The target is an RNase H type-1 domain-containing protein from Betaproteobacteria, possibly a single domain of it, with the sequence: MDAPPLWQLWVDGTALPNPGHIGLGILLVSPDAEIRTHSRATNRVGCNNEAELRALHAGLELARDAGARRLLAISDSDFAVRHVLGQQTTRVARLVPLIEAVQALLPEFIDCELRWVPRHRNQEADRLARAAVGLEQK

The starting binder is a nanobody, numbered sequentially along its chain: QLQLVESGGGLVQAGGSMRLSCAASGSILNYRTGWHRQAPGKQRELVAAIAGFATKYDDSVKGRFTISRDNTKNTVYLQMNSLKVEDTAVYYCARDSHNGRGIFDYWGQGTQVTVSS

This is the structural model for those sequences.
């Protein structure tokens, strides 16, 4: 039995300064190599870890709503990846519900892998997040 | 500004192989990058595209052509095998700008591929 086709989700969240205004950058890549981009300013001030978790949450919702059943989700946040996968826990009360909200979305996919990549391999998501808060690519 | 420079074209006999290269002056991993071709008197057509880890091919080249990317060199390749006379065209490398229109808007100069019988 062949697996459903794989979608890709690339996310980045920015809080600049840190803490600061949160912007989200999201790329959703279809199995046919088509890209949908999202650049979202939030009405929130927070830290980088919060921004990364919110970007991942918003991205997972967009992938689900686009009909993705099998998903590779990609983040350059070691914090977000380790905590969502249950490899690390935090006592920071404001981050716990964000981590749990992301974790609650994972089972909505038949298959969802969350993978870390270094920042230089996630540059467009970063650009979209910075653009959302009025920062230009450097 | 992004620059795309194609290389590797030339003359090849039918049944032969050729690899085209497209060197980019900036990152291409998170962008849709594609090879297009235009034969004399014909419309330009998408041959292959790559975005992240996903690829797509025109049906006329599927199984014969392979698009790939070397992220350390910011270079996209088109490996063309089992070449046919109808593959004769100018081949262009192109990249999506992600301006919300879903189109390729950065283009290279093109490289001629001629397949002789």

All structures and binding outcomes here are computed predictions, not measurements.

In the first step, the binder bearing p.Tyr31Asn/p.Arg32Val is predicted to hold the target far less well than the starting design, which serves as the baseline until a variant surpasses it. In the baseline's CDR1, Tyr31 rests against and hydrogen-bonds to target Glu124, while Arg32 forms a salt bridge with target Glu34. The variant cannot be placed reliably on the target. Asparagine's shorter reach and valine's lack of charge are both plausible causes, and neither mutation is kept.

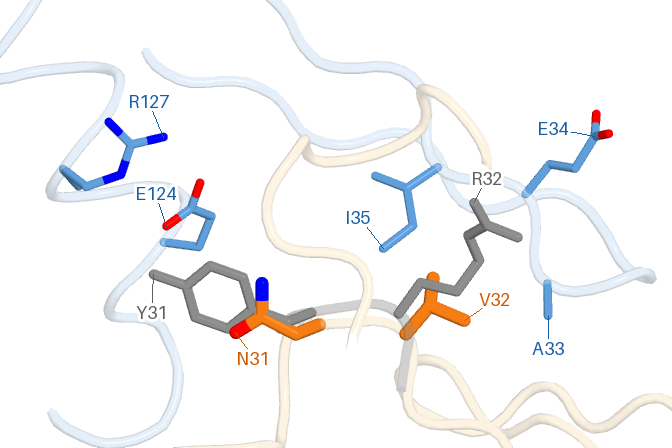
The p.Tyr31Asn/p.Arg32Val sites, with old side chains in gray, new ones in orange and target residues, including Glu34 and Glu124, in blue. Each close-up shows one of several predicted models, with close polar atoms joined by dashes; the discussion ignores those that don't recur across predictions.

Next, p.His98Trp leaves the nanobody a much weaker predicted binder and is dropped. His98, in CDR3, lies against target strand residues Ile35 and Thr37 and hydrogen-bonds to Glu124 on a target helix. With tryptophan, no dependable binding mode emerges, suggesting that the larger ring cannot reproduce this combination of fit and polar contact.

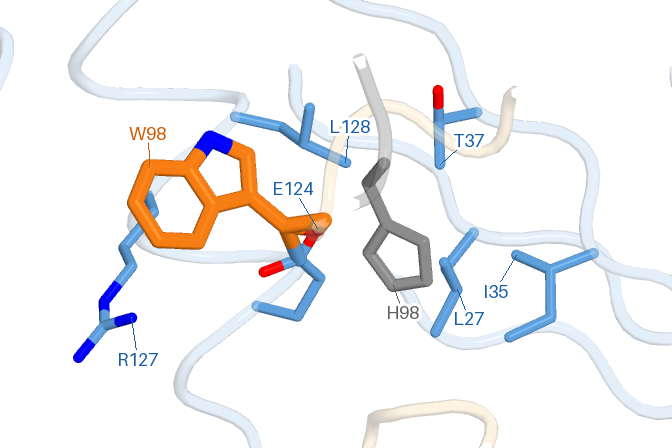
The p.His98Trp site with target Ile35, Thr37 and Glu124.

The pair p.Asn30Leu/p.His98Tyr greatly weakens computed affinity, so the baseline stands. Binder Asn30 hydrogen-bonds to the target backbone at Arg121, Gln123 and Glu124, which a leucine side chain cannot do, and tyrosine alters the size and bonding geometry of binder position 98. The variant's placement is uncertain, and either mutation could be responsible.

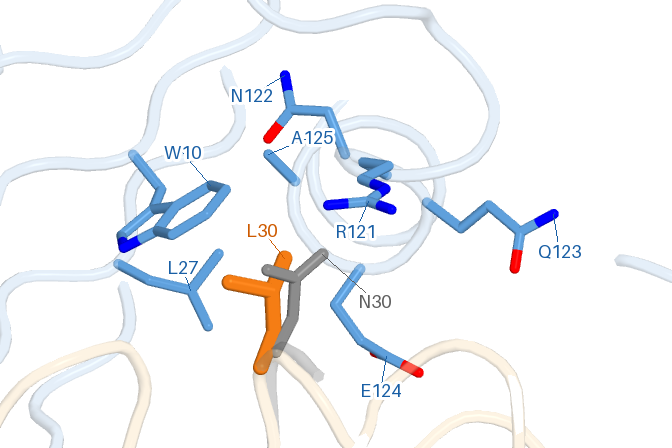
The p.Asn30Leu site with target Trp10 and the stretch from Arg121 to Ala125.

The mutation p.Leu29Glu appears to help binding in the model and is carried into a new baseline. Leu29, in CDR1, packs against target Trp10 and Arg121. Glutamate preserves that packing and adds a salt bridge to Arg121. The charge pairing probably accounts for the gain, which comes even though binder Asn30 loses contact with target Trp10.

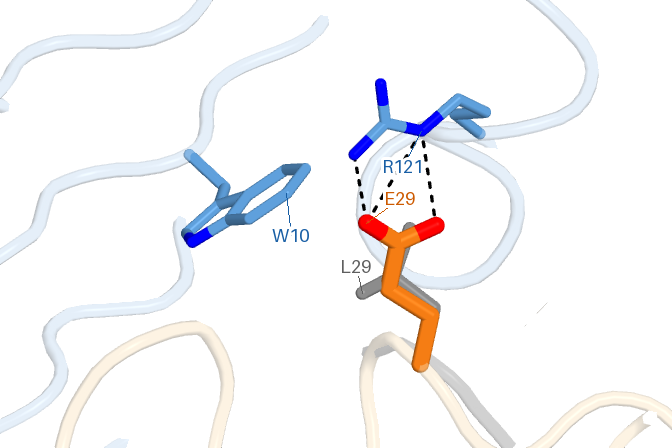
The p.Leu29Glu site with target Trp10 and Arg121.

Against the target, the p.Ala49Phe/p.His98Val variant is predicted to perform far worse than the baseline and is discarded. Ala49, in CDR2, only grazes target Ala33, and phenylalanine finds no stable contact. Binder Val98 touches target Arg127 but gives up the histidine's contacts with Ile35, Thr37 and Glu124, including the hydrogen bond. That loss is the likelier cause, although it is not tested alone, and new packing between binder Arg32 and target Ile35 does not compensate.

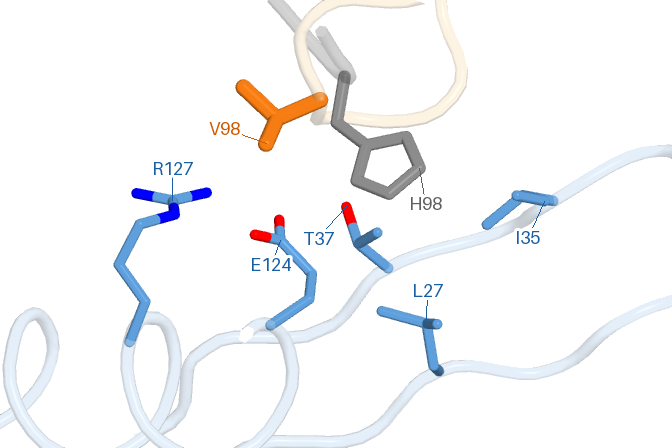
The p.His98Val site with target Ile35, Thr37, Glu124 and Arg127.

The binder bearing p.Tyr31Phe/p.Gly52Asn is expected to bind far more poorly than the baseline, which is retained. Phenylalanine lacks the hydroxyl with which binder Tyr31 can bond to target Glu124. Asparagine adds a side chain where Gly52, in CDR2, brushes target Gln8 and Trp10. No reliable complex is obtained, so a lost bond and crowding both remain possible explanations.

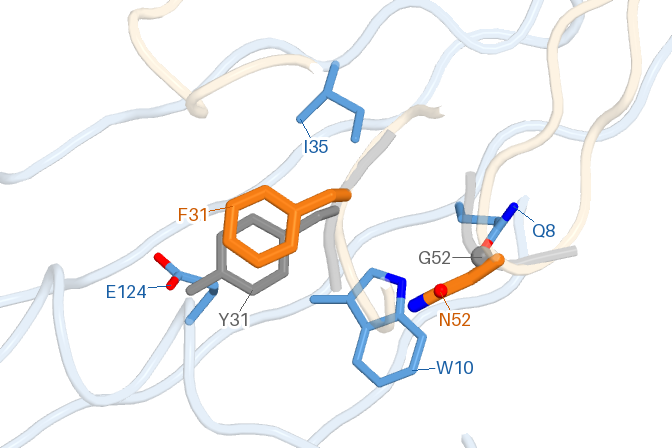
The p.Tyr31Phe/p.Gly52Asn sites with target Gln8, Trp10 and Glu124.

Introducing p.Ala51Ile/p.Ala54Met yields a weaker predicted binder, and the alanines are kept. In CDR2, Ile51 trades contact with target Ile35 for Val29, keeps Ala33 and makes a backbone hydrogen bond to Gln8. Binder Met54 reaches beyond target Pro31 and Ala33 to Trp7, Gln8 and Val29. Elsewhere, binder Asn30 and Phe53 pick up target Trp10 and Ile74, respectively, while binder His98 loses target Thr37. The added bulk may shift the nanobody on its site, so that broader contact does not mean a better fit.

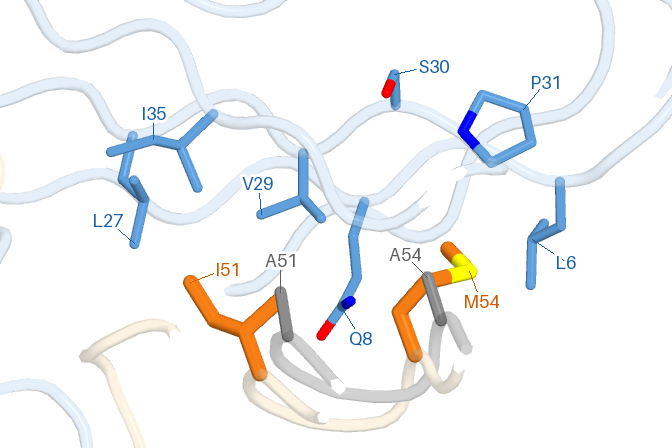
The p.Ala51Ile/p.Ala54Met sites with target Gln8, Val29, Pro31 and Ile35.

The mutation p.Phe53Leu improves predicted affinity and joins Glu29 in the baseline. At this CDR2 position, both residues lie against target Gln8 and hydrogen-bond to it through their backbone, but leucine no longer reaches target Leu72. The aromatic ring thus seems dispensable, although the contacts do not explain the gain.

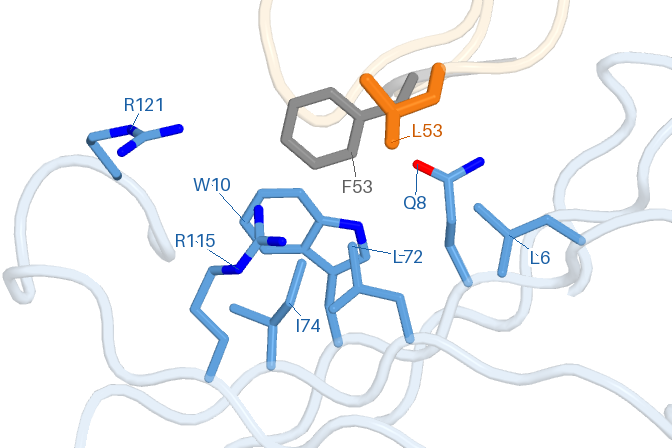
The p.Phe53Leu site with target Gln8, Trp10 and Leu72.

In the next step, p.Ser97Asp seems to matter little for modelled binding and is not adopted. Ser97, in CDR3, has no persistent target contact, and aspartate only skims target Glu124 and Arg127. The new charge is probably too peripheral to have much effect.

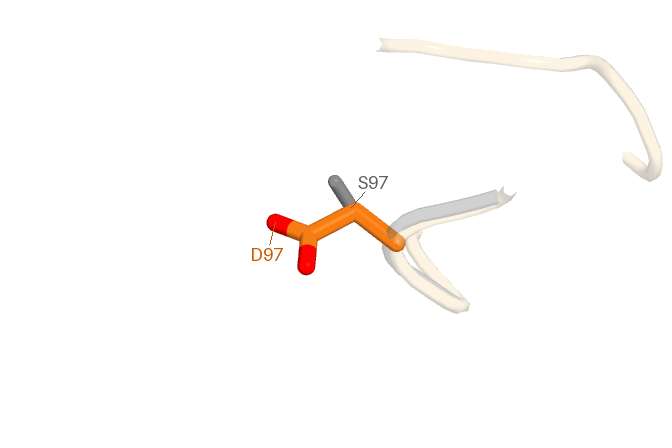
The p.Ser97Asp site, with no target residue near enough to be drawn.

The p.Asn30Phe/p.Leu53Glu variant performs far worse than the baseline in the predictions and is set aside. Binder Phe30 lies against target Trp10, Leu27 and Glu124 but lacks the asparagine's hydrogen bonds to the backbone of Gln123 and Glu124. Binder Glu53 still touches target Gln8 but loses its backbone bond to it. Both sites therefore forfeit polar contacts, and their contributions cannot be separated.

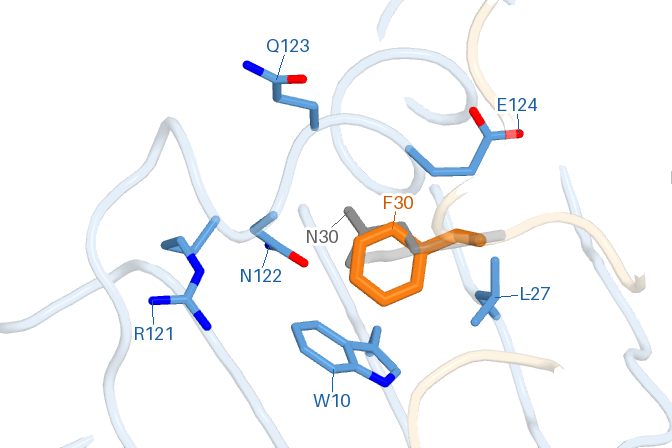
The p.Asn30Phe site with target Trp10, Leu27, Gln123 and Glu124.

The binder bearing p.Glu29Gln is predicted to hold the target much less well than the baseline, so Glu29 stays. Glutamine still rests against target Arg121, but a hydrogen bond to that residue's backbone replaces the salt bridge. Neighboring binder Asn30 also loses its hold on target Gln123 and Glu124. Because glutamine and glutamate are nearly identical in shape, the comparison points to the negative charge, which may also help position CDR1.

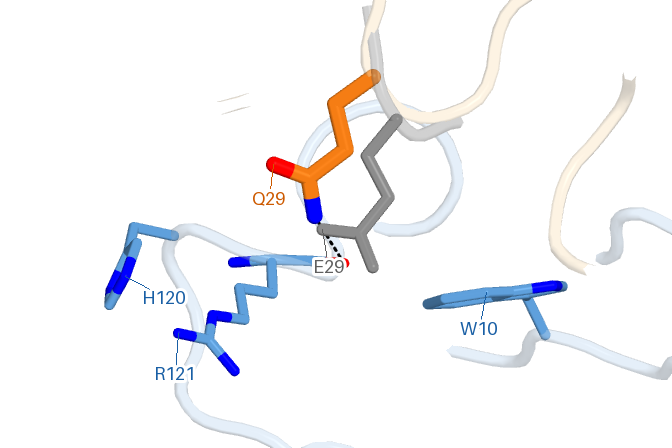
The p.Glu29Gln site with target Trp10, His120 and Arg121.

At the same position, p.Glu29Tyr leaves a far weaker binder in the model and is not retained. Tyrosine packs against target Trp10 and Arg121 but cannot form the salt bridge. Together with the leucine and glutamine variants, this suggests that neither packing nor neutral hydrogen bonding substitutes for charge pairing here.

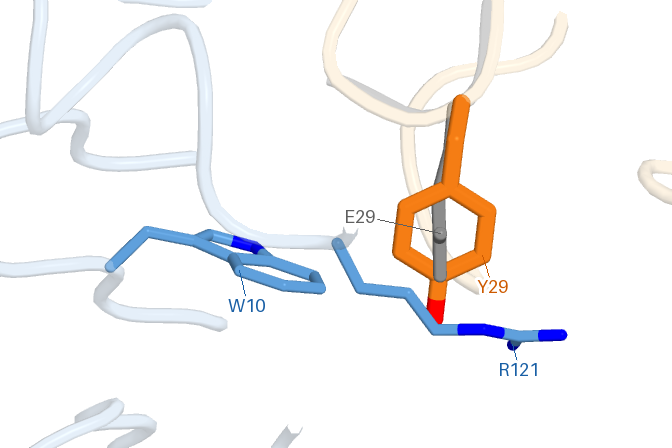
The p.Glu29Tyr site with target Trp10 and Arg121.

The pair p.Asn30His/p.Thr55Ala sharply lowers predicted affinity, leaving the baseline unchanged. Binder His30 touches target Trp10 and Glu124 and bonds to the backbone of Arg121 instead of Gln123 and Glu124. In CDR2, Ala55 is as marginal to target Pro31 and Ala33 as the threonine it replaces, and binder Arg32 gains a bond to the backbone of target Ala33. The altered bonding at position 30 is the more likely cause, though it is not isolated.

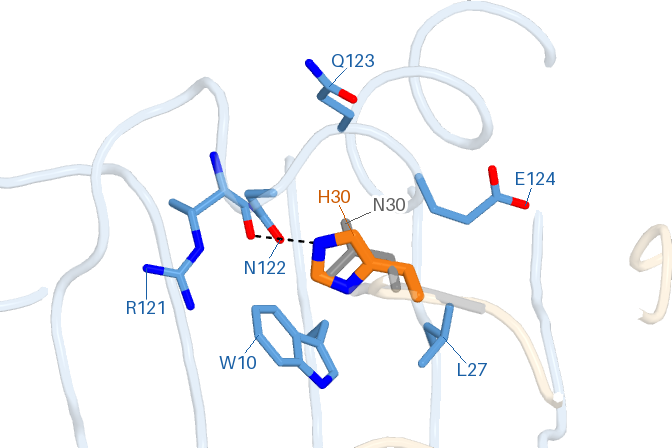
The p.Asn30His site with target Trp10, Arg121, Gln123 and Glu124.

The combination p.Arg32Pro/p.Ile50Pro appears to hurt modelled binding severely and is dropped. In the baseline, binder Arg32 lies along target Glu34 and Ile35 and pairs with the charge of Glu34, whereas Ile50, in CDR2, scarcely meets target Ala33. The variant has no well-defined position on the target. Proline cannot supply the salt bridge, and at either site it may distort the nanobody's backbone.

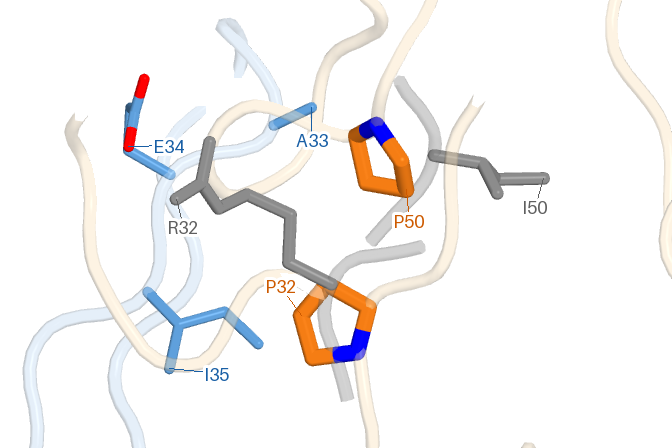
The p.Arg32Pro/p.Ile50Pro variant laid onto the baseline's pose, with target Ala33, Glu34 and Ile35.

Against the target, the p.Ser27Asn/p.Ile103Glu variant is predicted to outperform the baseline, and both mutations are carried forward. Ser27, in CDR1, grazes target Gln123, and asparagine lightly touches His120 as well. In CDR3, neither Ile103 nor Glu103 makes lasting contact with the target. These faint contacts do not explain the improvement, and neither mutation can be credited individually.

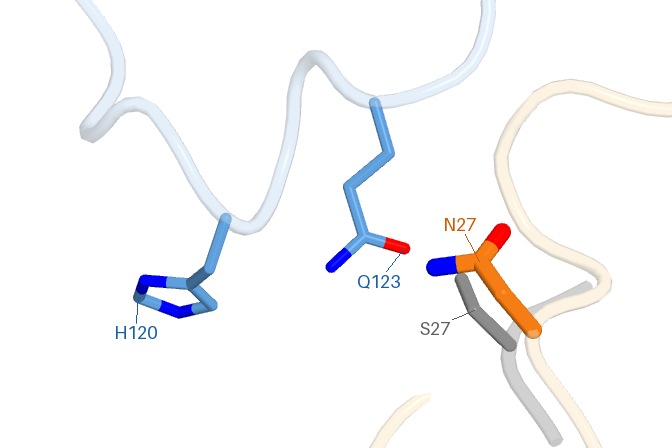
The p.Ser27Asn site with target His120 and Gln123.

The binder bearing p.Gly52Leu is expected to bind far worse than this baseline, so glycine is retained. Binder Gly52 just reaches target Gln8, whereas leucine packs against target Trp10. Binder Glu29 then loses its own contact with Trp10, and binder Ala54 parts from target Pro31, although binder Asn27 gains a hydrogen bond to target Gln123. A side chain here probably acts as a wedge, consistent with the earlier variant containing Asn52.

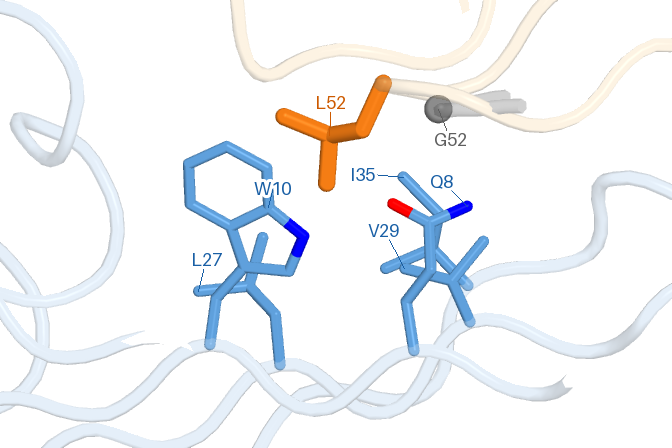
The p.Gly52Leu site with target Gln8, Trp10, Leu27 and Val29.

The mutation p.Asn30Val leaves the nanobody a weaker predicted binder and is not kept. Valine contacts target Trp10, Leu27 and Glu124 but forfeits the hydrogen bonds to the backbone of Arg121, Gln123 and Glu124. Made alone, this mutation supports what the paired leucine, phenylalanine and histidine variants suggest: the asparagine amide suits this stretch of backbone better than extra packing does.

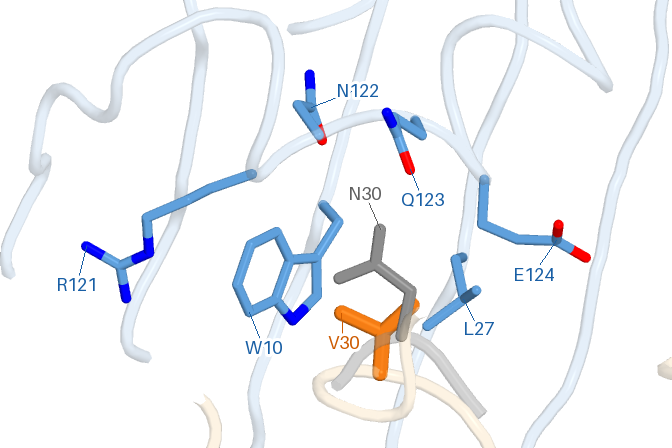
The p.Asn30Val site with target Trp10, Leu27 and Arg121 to Glu124.

The best design in the series carries p.Ser27Asn/p.Leu29Glu/p.Phe53Leu/p.Ile103Glu. Its interface is modelled with confidence, and it is predicted to bind far better than the starting design. Its sequence is: QLQLVESGGGLVQAGGSMRLSCAASGNIENYRTGWHRQAPGKQRELVAAIAGLATKYDDSVKGRFTISRDNTKNTVYLQMNSLKVEDTAVYYCARDSHNGRGEFDYWGQGTQVTVSS

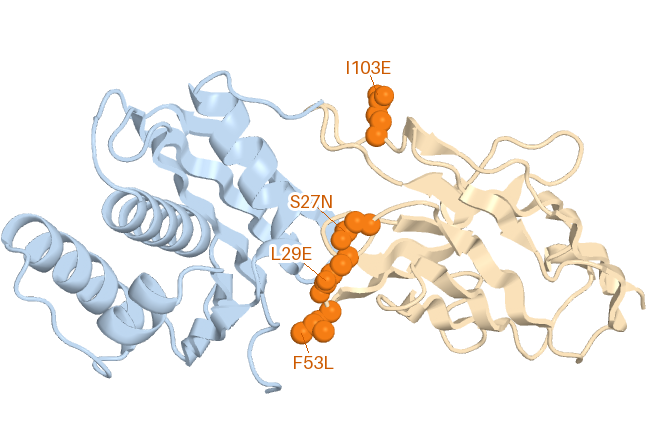
The whole final complex, with the target in pale blue, the binder in pale orange and side chains that differ from the start as orange spheres.

For this target, the predictions favor well-matched polar contacts from CDR1 and CDR3. The clearest preferences are glutamate at binder position 29, pairing with target Arg121; asparagine at 30, bonding to the target backbone at Arg121, Gln123 and Glu124; and histidine at 98, lying against target Ile35 and Thr37 while bonding to Glu124. Binder Tyr31 and Arg32, which engage target Glu124 and Glu34, respectively, also appear worth preserving, although they are changed only in paired mutations.

In CDR2, the predictions favor modest size: glycine at 52, leucine over phenylalanine at 53 with its backbone bonded to target Gln8, and alanines at 51 and 54 over the bulkier pair tried. Those alanines and binder Lys56 cover target Pro31, Asp32, Ala33 and Ile35. Outside the main contacts, binder Asn27 and Glu103 are favored as a pair, and position 97 accepts serine or aspartate. The predictions argue against removing the charge at binder position 29, trading hydrogen bonds for hydrophobic contact at 30 or 98, adding bulk at 52, and placing prolines at 32 and 50 together.